Mutating an antibody Fv against acyl carrier protein

The target was a bacterial acyl carrier protein, with this sequence: MSVETKIKDIIAEQLGINEDDIAPESSLSVDLGADSLDIIELVMALEEEFEMEIADEEAEQLDTVNDFIEFVSRRSC

The starting Fv, with its heavy (H:) and light (L:) chains each numbered sequentially, was: VH: EVKLLESGGGLVQPGGSLKLSCAASGFTVGDAWMNWVRQAPGKGLEWIGEIRRDNGFTNYTPSLKDKFIISRDNAKNTLYLQMIKVRSEDTALYYCVRVNRAEGRTLSWGQGTLVTVSA VL: QAVVTQESALTTSPGETVTLTCRSSTGAVKRRHYANWVQEKPDHLFTGLIGGTSNRAPGVPARFSGSLIGDKAALTITGAQTEDEAIYFCALWLSGVLVFGGGTKLTVL

Here is the predicted structure of the unmutated complex.
């Protein structure tokens, strides 16, 4: 499973939405309805899955699905 | 205090339909993470599905997709479960369940309503 | 389909510490699975005890605690009481589905 596919699966699971409703340009908050608690939980899930640390100020700069994919992809390996 | 009261259970014939209700108090159902869970006689618990957010999106256990429709009426503060073409294996207690996000996803349960599918 | 497995039955005595476990067929139980523990008492009365691995619901006695031990979620009852005799279900959020275990019948003698 690709990193992109894993991240989309995690986003869909954490937000309770269908993966088919997610596009790379989708804003988690504006388009997918995520609130601040959803974002905190998503970041924790990504840290756990990819065994990485995501600082609060780094997470604050991530808005779209693609932002999360690019961020995690650069840091995973 | 979160309170959940299910109703609408009863006897239904195979192939029939039935709509269950869950009256909520102590919170607004329209922005709550609501679920239906059932327990067949002598069996464990089975999650049916959820309606999580004000956008109205629903998700279901895959094997139960097409058997149930979850909806809500925010004016009545009520959650619904529409049962479609019921079969004998759908005989169960049906529970309304709220996921309490502020408590780390603890669960608040109603008392259940009994659905009996019998020819 | 994912399967969540629990001990079928456990017996303890008043004042003893007992630990119930919860295993997933998909792999190790992690924080992102938000392990839940629910108590069933007669007649089919369900009470949520623990969510998110370790968060105790309001009003739940402090003797109930949740944790991860190895690859499993665990419910520990420290100083079991006779009223703790019940069936305990765990549930895990797995691939967008809330999956319940088969339940553990706890007997307190």
């Amino acid at each position: 499973m690709s990193v992109e596919t894993k991240i989309k699966d995690i986003i869909a699971e954490q937000l309770g939405i269908n993966e088919d409703d997610i596009a790379p340009e989708s804003s988690l908050s504006v388009d997918l309805g995520a609130d601040s608690l959803d974002i905190i939980e998503l970041v924790m899930a990504l840290e756990e899955e990819f065994e990485m640390e995501i600082a609060d100020e780094e997470a604050e700069q991530l808005d779209t699905v693609n932002d999360f994919i690019e961020f995690v992809s650069r840091r995973s390996c | 205090e979160v309170k959940l009261l299910e109703s609408g259970g009863g006897l239904v014939q195979p192939g029939g339909s039935l709509k269950l209700s869950c009256a909520a108090s102590g919170f607004t159902v329209g922005d709550a993470w609501m679920n239906w869970v059932r327990q067949a006689p002598g069996k464990g618990l089975e999650w049916i599905g959820e309606i999580r957010r004000d956008n109205g999106f629903t998700n279901y256990t895959p094997s139960l997709k097409d058997k149930f429709i979850i909806s809500r009426d925010n004016a009545k503060n009520t959650l619904y479960l529409q049962m479609i073409k019921v079969r004998s294996e759908d005989t169960a207690l049906y529970y309304c369940v709220r996921v309490n996000r502020a408590e780390g996803r603890t669960l608040s349960w109603g008392q259940g309503t009994l659905v009996t599918v019998s020819a | 389909q994912a399967v969540v497995t629990q001990e079928s039955a456990l017996t303890t005595s008043p004042g003893e510490t007992v630990t119930l476990t919860c295993r997933s067929s998909t792999g190790a139980v992690k924080r992102r699975h938000y392990a839940n523990w629910v108590q069933e008492k007669p007649d089919h009365l369900f009470t949520g005890l623990i969510g998110g691995t370790s968060n105790r619901a309001p009003g739940v006695p402090a003797r109930f605690s949740g944790s991860l031990i190895g690859d499993k979620a665990a419910l520990t009852i420290t100083g079991a009481q006779t009223e703790d005799e019940a069936i305990y279900f765990c549930a895990l959020w797995l691939s967008g589905v809330l999956v319940f275990g088969g339940g553990t019948k706890l007997t307190v003698l």

All structures and effects described here are unverified predictions from a structural model, not measurements.

Step 1 mutated L:Gly96 to Leu in CDR-L3, and predicted binding was much weaker. The glycine had only grazed target Glu13, and with leucine the model found no reliable placement for the Fv. A hydrophobic side chain may have been a poor match for this acidic neighbourhood, but there were no contacts to confirm that. The starting design remained the parent sequence.

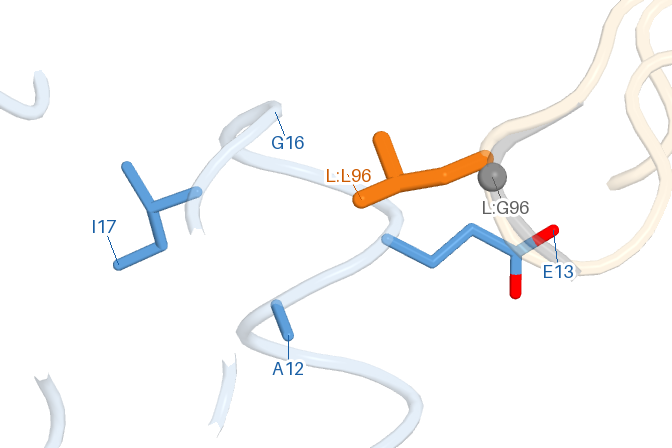
L:Gly96 to Leu, laid onto the parent's pose near target Glu13 and Gly16, with the old side chain in gray, the new one in orange and target residues in blue. In every panel, a dashed line is a polar contact in that particular model; some don't hold up in repeat predictions, and the text doesn't count them.

Step 2 combined H:Asp54 to Asn in CDR-H2 with L:Arg32 to Tyr in CDR-L1. The modelled interaction got stronger, and this became the parent sequence. L:Arg32 had formed salt bridges with target Glu48 and Glu49. The tyrosine instead lay against Glu48 and hydrogen bonded to Glu49, while keeping the packing on target Ala45 and the backbone hydrogen bond to Glu48. L:Tyr34 also gained packing on target Gln14. H:54 had no lasting target contact in either form, though removing a negative charge might help against so acidic a protein. The two contributions could not be separated.

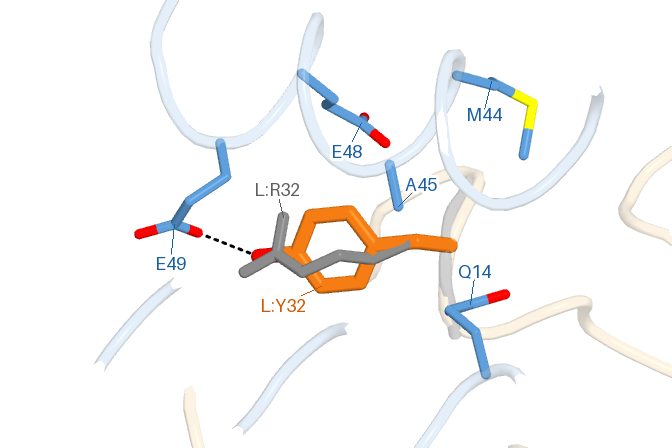
L:Arg32 to Tyr beside target Ala45, Glu48 and Glu49.

In step 3, H:Arg101 to Asn in CDR-H3 made predicted binding much weaker, and the mutation was dropped. The arginine had paired with target Asp35 and Asp38 and rested against Leu37. The variant had no dependable pose. Asparagine is short and neutral, so it probably could supply neither the reach nor the charge that these aspartates favored.

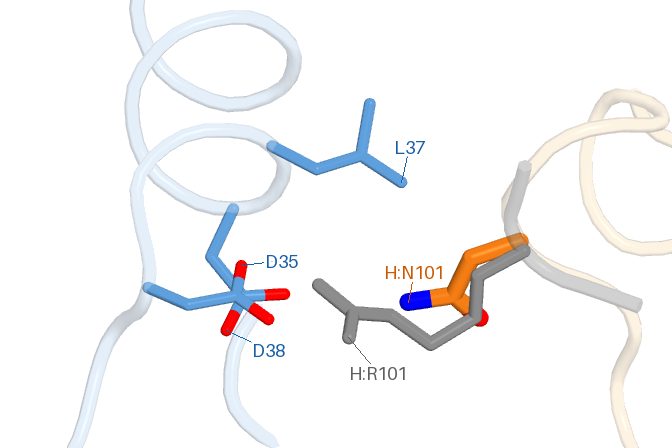
H:Arg101 to Asn with target Asp35, Leu37 and Asp38.

Step 4 changed L:Tyr34 to Asn in CDR-L1, which weakened the modelled interaction. The tyrosine had hydrogen bonded to target Gln14 and packed against Gln14, Glu41 and Met44, whereas asparagine only brushed Gln14. New contacts from H:Arg52 to target Leu15 and from L:Ser95 to target Asp9 did not make up the difference. A small polar group apparently could not stand in for the ring, and the tyrosine stayed.

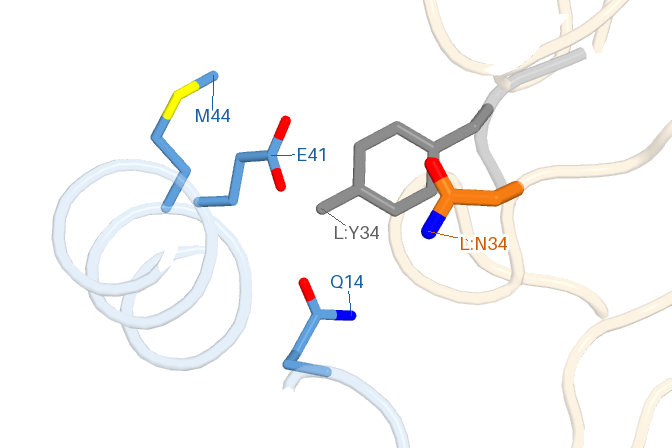
L:Tyr34 to Asn among target Gln14, Glu41 and Met44.

Step 5 tried L:Gly96 to Lys, and predicted binding was stronger. Where glycine had hardly met the target, lysine made a salt bridge with target Asp9, packed on Glu13 and formed a backbone hydrogen bond to it. Set beside the leucine of step 1, this suggested that the site rewarded a flexible chain with a positive tip, and that bulk alone was not enough. The lysine joined the parent sequence.

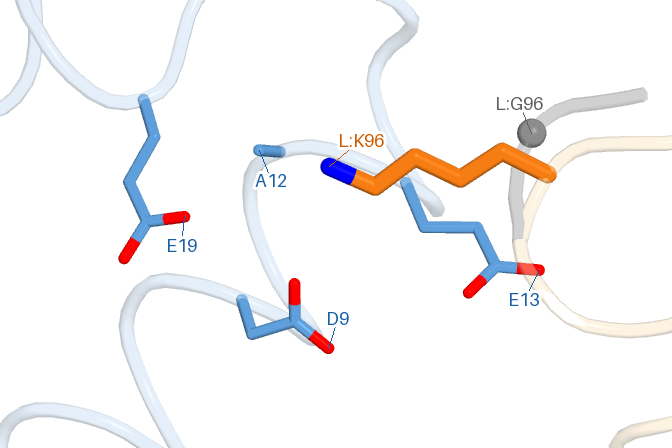
L:Gly96 to Lys near target Asp9, Ala12, Glu13 and Glu19.

Step 6 paired H:Arg53 to Glu in CDR-H2 with L:Tyr34 to Val. The modelled interaction got much weaker, and neither mutation was kept. H:Arg53 had made salt bridges with target Asp35 and Asp38 and a hydrogen bond to the backbone of Gly33, while L:Tyr34 had engaged target Gln14, Glu41 and Met44. The model could not place the variant with confidence. Charge repulsion from the glutamate and loss of the tyrosine ring were both plausible causes.

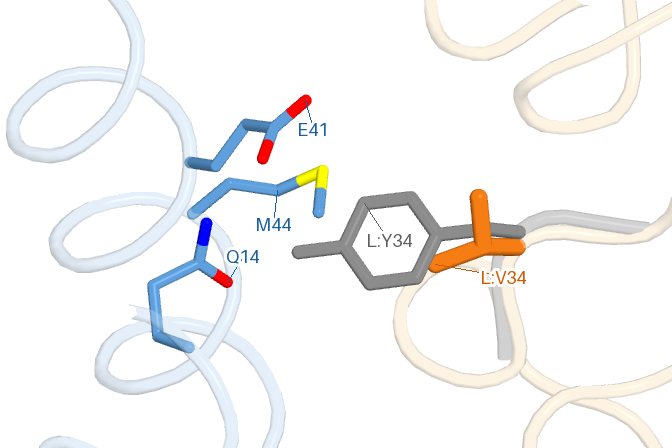
L:Tyr34 to Val, laid onto the parent's pose, with target Gln14, Glu41 and Met44.

Step 7 introduced H:Arg52 to Tyr in CDR-H2 and L:Arg31 to Lys in CDR-L1, and predicted binding came out much weaker. H:Arg52 had hydrogen bonded to the backbone of target Glu13 and Gln14, but tyrosine kept only the packing on Gly16. L:Lys31 still lay against target Met44 and Glu48, without the earlier backbone hydrogen bond to Glu48. H:Arg53 also lost its bond to target Gly33, and H:Phe57 its packing on target Ile17. With losses on both chains, neither mutation could be singled out, and both were discarded.

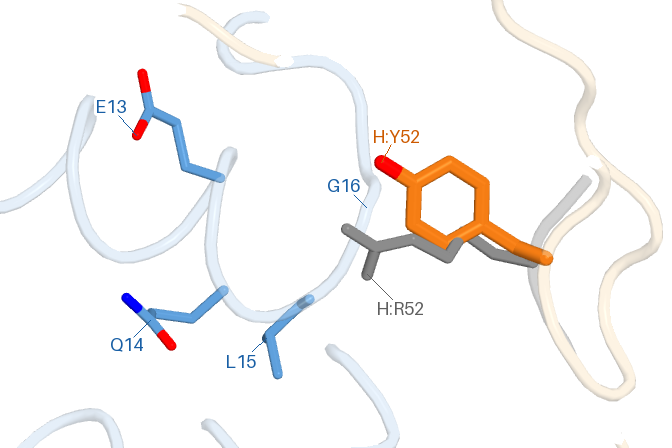
H:Arg52 to Tyr against target Glu13, Gln14, Leu15 and Gly16.

Step 8 made one mutation, L:Arg31 to Val, and the modelled interaction got much weaker. Valine kept the packing and backbone hydrogen bond at target Glu48 but no longer reached Met44, and L:Tyr34 lost Met44 as well. The long arginine side chain may have helped seat the loop over this methionine, and its charge may have suited the acidic surroundings. It was retained.

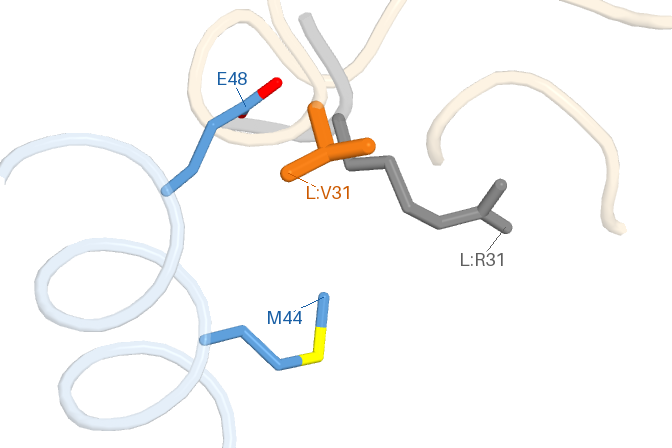
L:Arg31 to Val next to target Met44 and Glu48.

With H:Phe57 to Leu in CDR-H2 and L:Lys30 to His in CDR-L1, step 9 gave weaker predicted binding. The phenylalanine had covered target Gly16, Ile17 and Asn18, and leucine touched only Ile17. L:30 had just a glancing contact with target Glu48 before and after. Elsewhere, H:Arg52 lost its contacts with target Glu13 and Gly16, and L:Tyr32 its backbone hydrogen bond to target Glu48, although L:Lys96 gained contacts with target Ala12 and Ile17. Either mutation could have been responsible, and the parent sequence was unchanged.

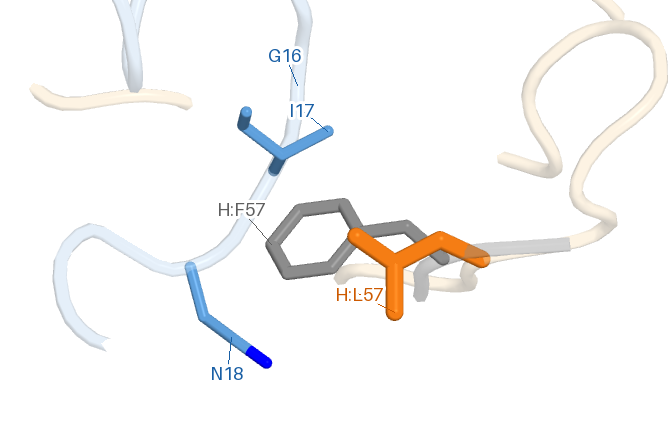
H:Phe57 to Leu over target Gly16, Ile17 and Asn18.

Step 10 took H:Phe57 to Val. The modelled interaction got stronger, and the mutation was carried forward. Valine made only faint contact with target Gly16 and Ile17, and H:Arg52 again lost Glu13 and Gly16. However, H:Asn59 now hydrogen bonded to the backbone of target Gly16, L:Lys96 packed on that glycine, and H:Arg53 packed on target Asp35. The gain seemed to be indirect, with the small side chain perhaps letting its neighbours settle against the target loop.

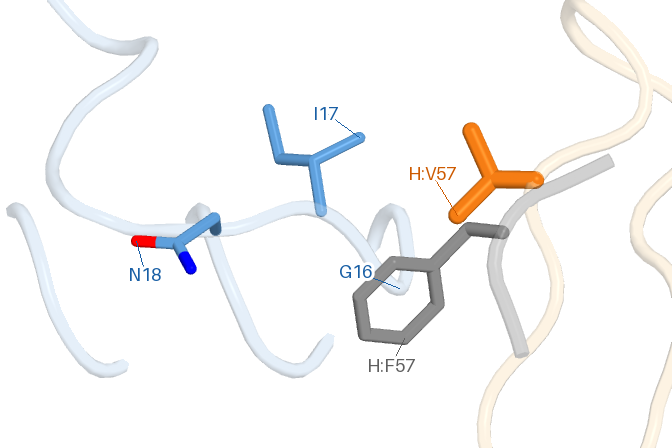
H:Phe57 to Val over target Gly16, Ile17 and Asn18.

In step 11, L:Lys96 to Gly left predicted binding much weaker. In this parent sequence the lysine packed on target Glu13 and Gly16 and hydrogen bonded to the backbone of Ile17, while glycine merely skimmed Glu13. H:Arg52 recovered its contacts with target Glu13 and Gly16, to little avail. The lysine was kept, and its value evidently did not depend on the Asp9 salt bridge seen in step 5.

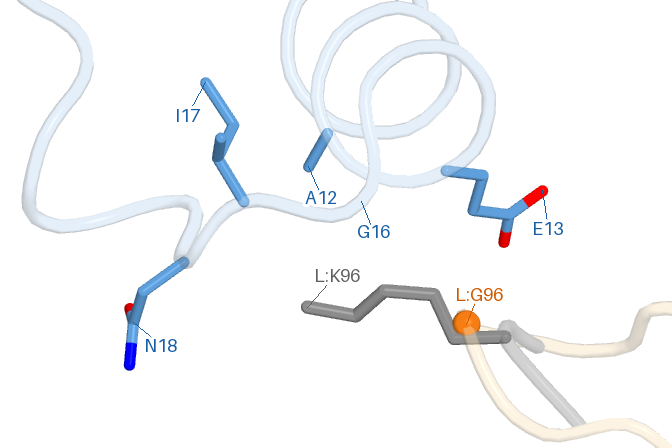
L:Lys96 to Gly near target Glu13, Gly16 and Ile17.

Step 12 mutated H:Val57 to Tyr, and the modelled interaction got weaker. Tyrosine packed more fully on target Gly16 and Ile17, and L:Lys96 gained a salt bridge with target Glu19, so the contacts did not explain the decline. Valine, now favored over both aromatic residues tried here, stayed in the parent sequence.

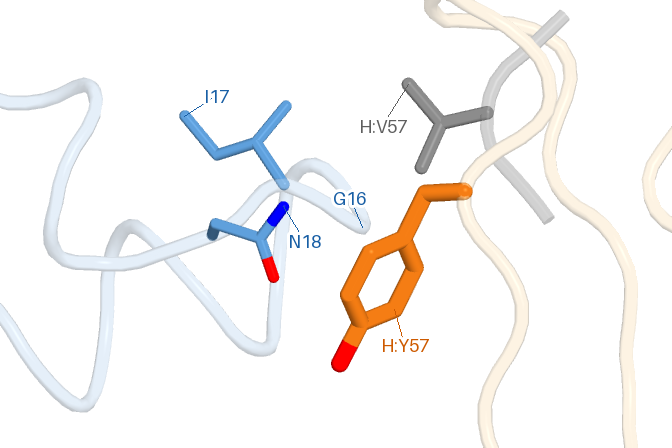
H:Val57 to Tyr beside target Gly16, Ile17 and Asn18.

Step 13 joined H:Asn59 to Thr in CDR-H2 with L:Arg31 to Pro. Predicted binding was much weaker, and both were set aside. Threonine lost the hydrogen bond to the backbone of target Gly16. Proline still packed on target Met44 and Glu48 but lost the backbone hydrogen bond to Glu48, consistent with its having no amide hydrogen to donate. L:Lys30 and L:Tyr32 also gave up some contacts with target Glu48 and Glu49. This suggested a disturbed CDR-L1, though the threonine may have shared the cost.

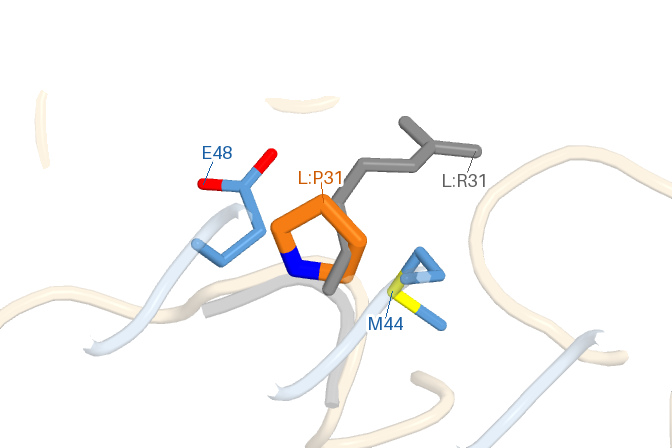
L:Arg31 to Pro with target Met44 and Glu48.

Step 14 tested H:Arg53 to Tyr together with L:Lys96 to Leu, and the modelled interaction got weaker. The tyrosine packed on and hydrogen bonded to target Asp38, in place of the salt bridges to Asp35 and Asp38. The leucine touched target Gly16 but lost Glu13 and the bond to the Ile17 backbone. H:Arg52 gained packing on target Leu15 and Gly16, while L:Arg31 and L:Tyr34 both came off target Met44. Each mutation removed a positive charge, and their effects could not be told apart. Neither was adopted.

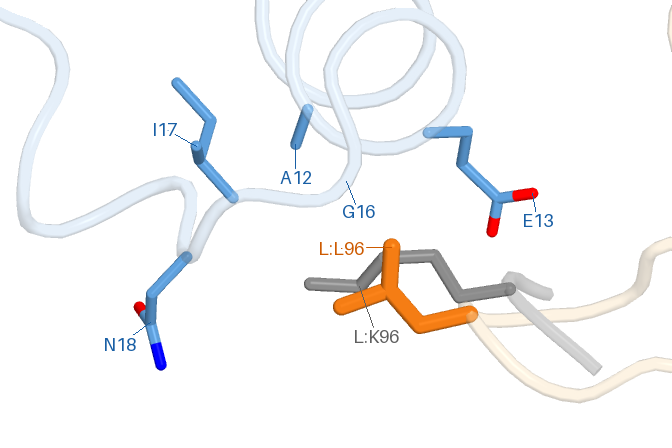
L:Lys96 to Leu near target Glu13, Gly16 and Ile17.

Step 15 changed H:Arg53 to Pro, and predicted binding was about the same. Proline made no persistent contact with the target, so the salt bridges to target Asp35 and Asp38 were lost at little apparent cost. Possibly H:Arg101, which paired with the same aspartates in the parent sequence, was sufficient there. With nothing gained, H:Arg53 stayed.

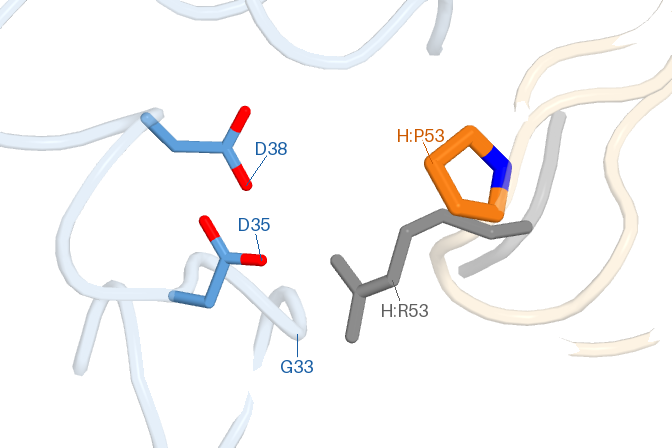
H:Arg53 to Pro near target Gly33, Asp35 and Asp38.

Step 16 combined H:Arg53 to Pro with L:Lys96 to Gly, and the modelled interaction got much weaker. The proline again had no stable contact, and the glycine kept only a slight touch on target Glu13, losing Gly16 and Ile17. L:Arg31 and L:Tyr34 also lost target Met44. Since the proline alone had been neutral and the glycine alone very costly, removal of the lysine was probably the main cause. The pair was not kept.

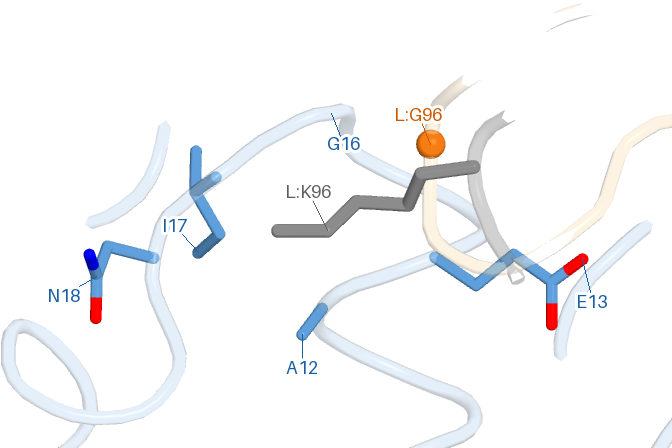
L:Lys96 to Gly with target Ala12, Glu13, Gly16, Ile17 and Asn18.

The best design overall was the one from step 10, carrying H:Asp54 to Asn, H:Phe57 to Val, L:Arg32 to Tyr and L:Gly96 to Lys. Its predicted binding was much stronger than that of the starting design, and its interface was modelled with confidence.

Its sequence was: VH: EVKLLESGGGLVQPGGSLKLSCAASGFTVGDAWMNWVRQAPGKGLEWIGEIRRNNGVTNYTPSLKDKFIISRDNAKNTLYLQMIKVRSEDTALYYCVRVNRAEGRTLSWGQGTLVTVSA VL: QAVVTQESALTTSPGETVTLTCRSSTGAVKRYHYANWVQEKPDHLFTGLIGGTSNRAPGVPARFSGSLIGDKAALTITGAQTEDEAIYFCALWLSKVLVFGGGTKLTVL

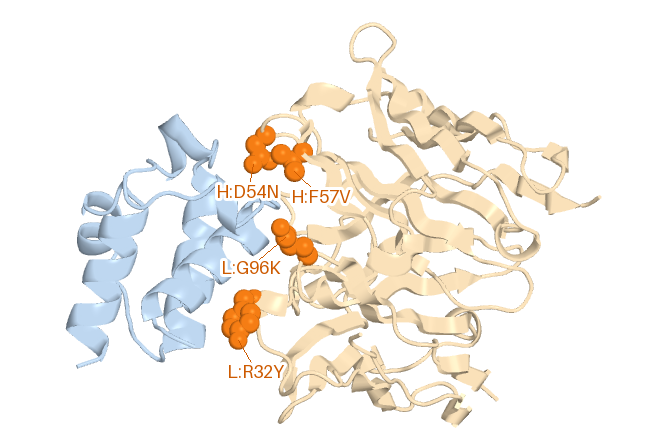
The whole final complex, with the target in pale blue, the Fv in pale orange and side chains that differ from the start as orange spheres.

Overall, the predictions favored long, positively charged side chains at particular sites on this acidic target. The clearest were H:Arg101 at target Asp35 and Asp38, L:Lys96 along target Glu13, Gly16 and Ile17, and L:Arg31 across target Met44 and Glu48. They also favored the ring and hydroxyl of L:Tyr34 at target Gln14, Glu41 and Met44. Beside target Gly16, small H:Val57 did better than an aromatic residue.

Other positions were less firmly established. L:Tyr32, at target Ala45, Glu48 and Glu49, arrived only together with H:Asn54. H:Arg52 and H:Asn59, which bonded to the target backbone at Gln14 and Gly16 respectively, were changed only in double mutants. H:Arg105, at target Gln14 and Glu41, was never varied. Not every salt bridge mattered, since H:Arg53 could give way to proline with little predicted effect.

The predictions argued against short side chains at H:101, L:31 and L:34, and against glycine or leucine at L:96. Less directly, they disfavored an acidic residue at H:53 facing the target's aspartates, and changes that cost CDR-L1 its backbone hydrogen bonds to target Glu48 or its packing on target Met44.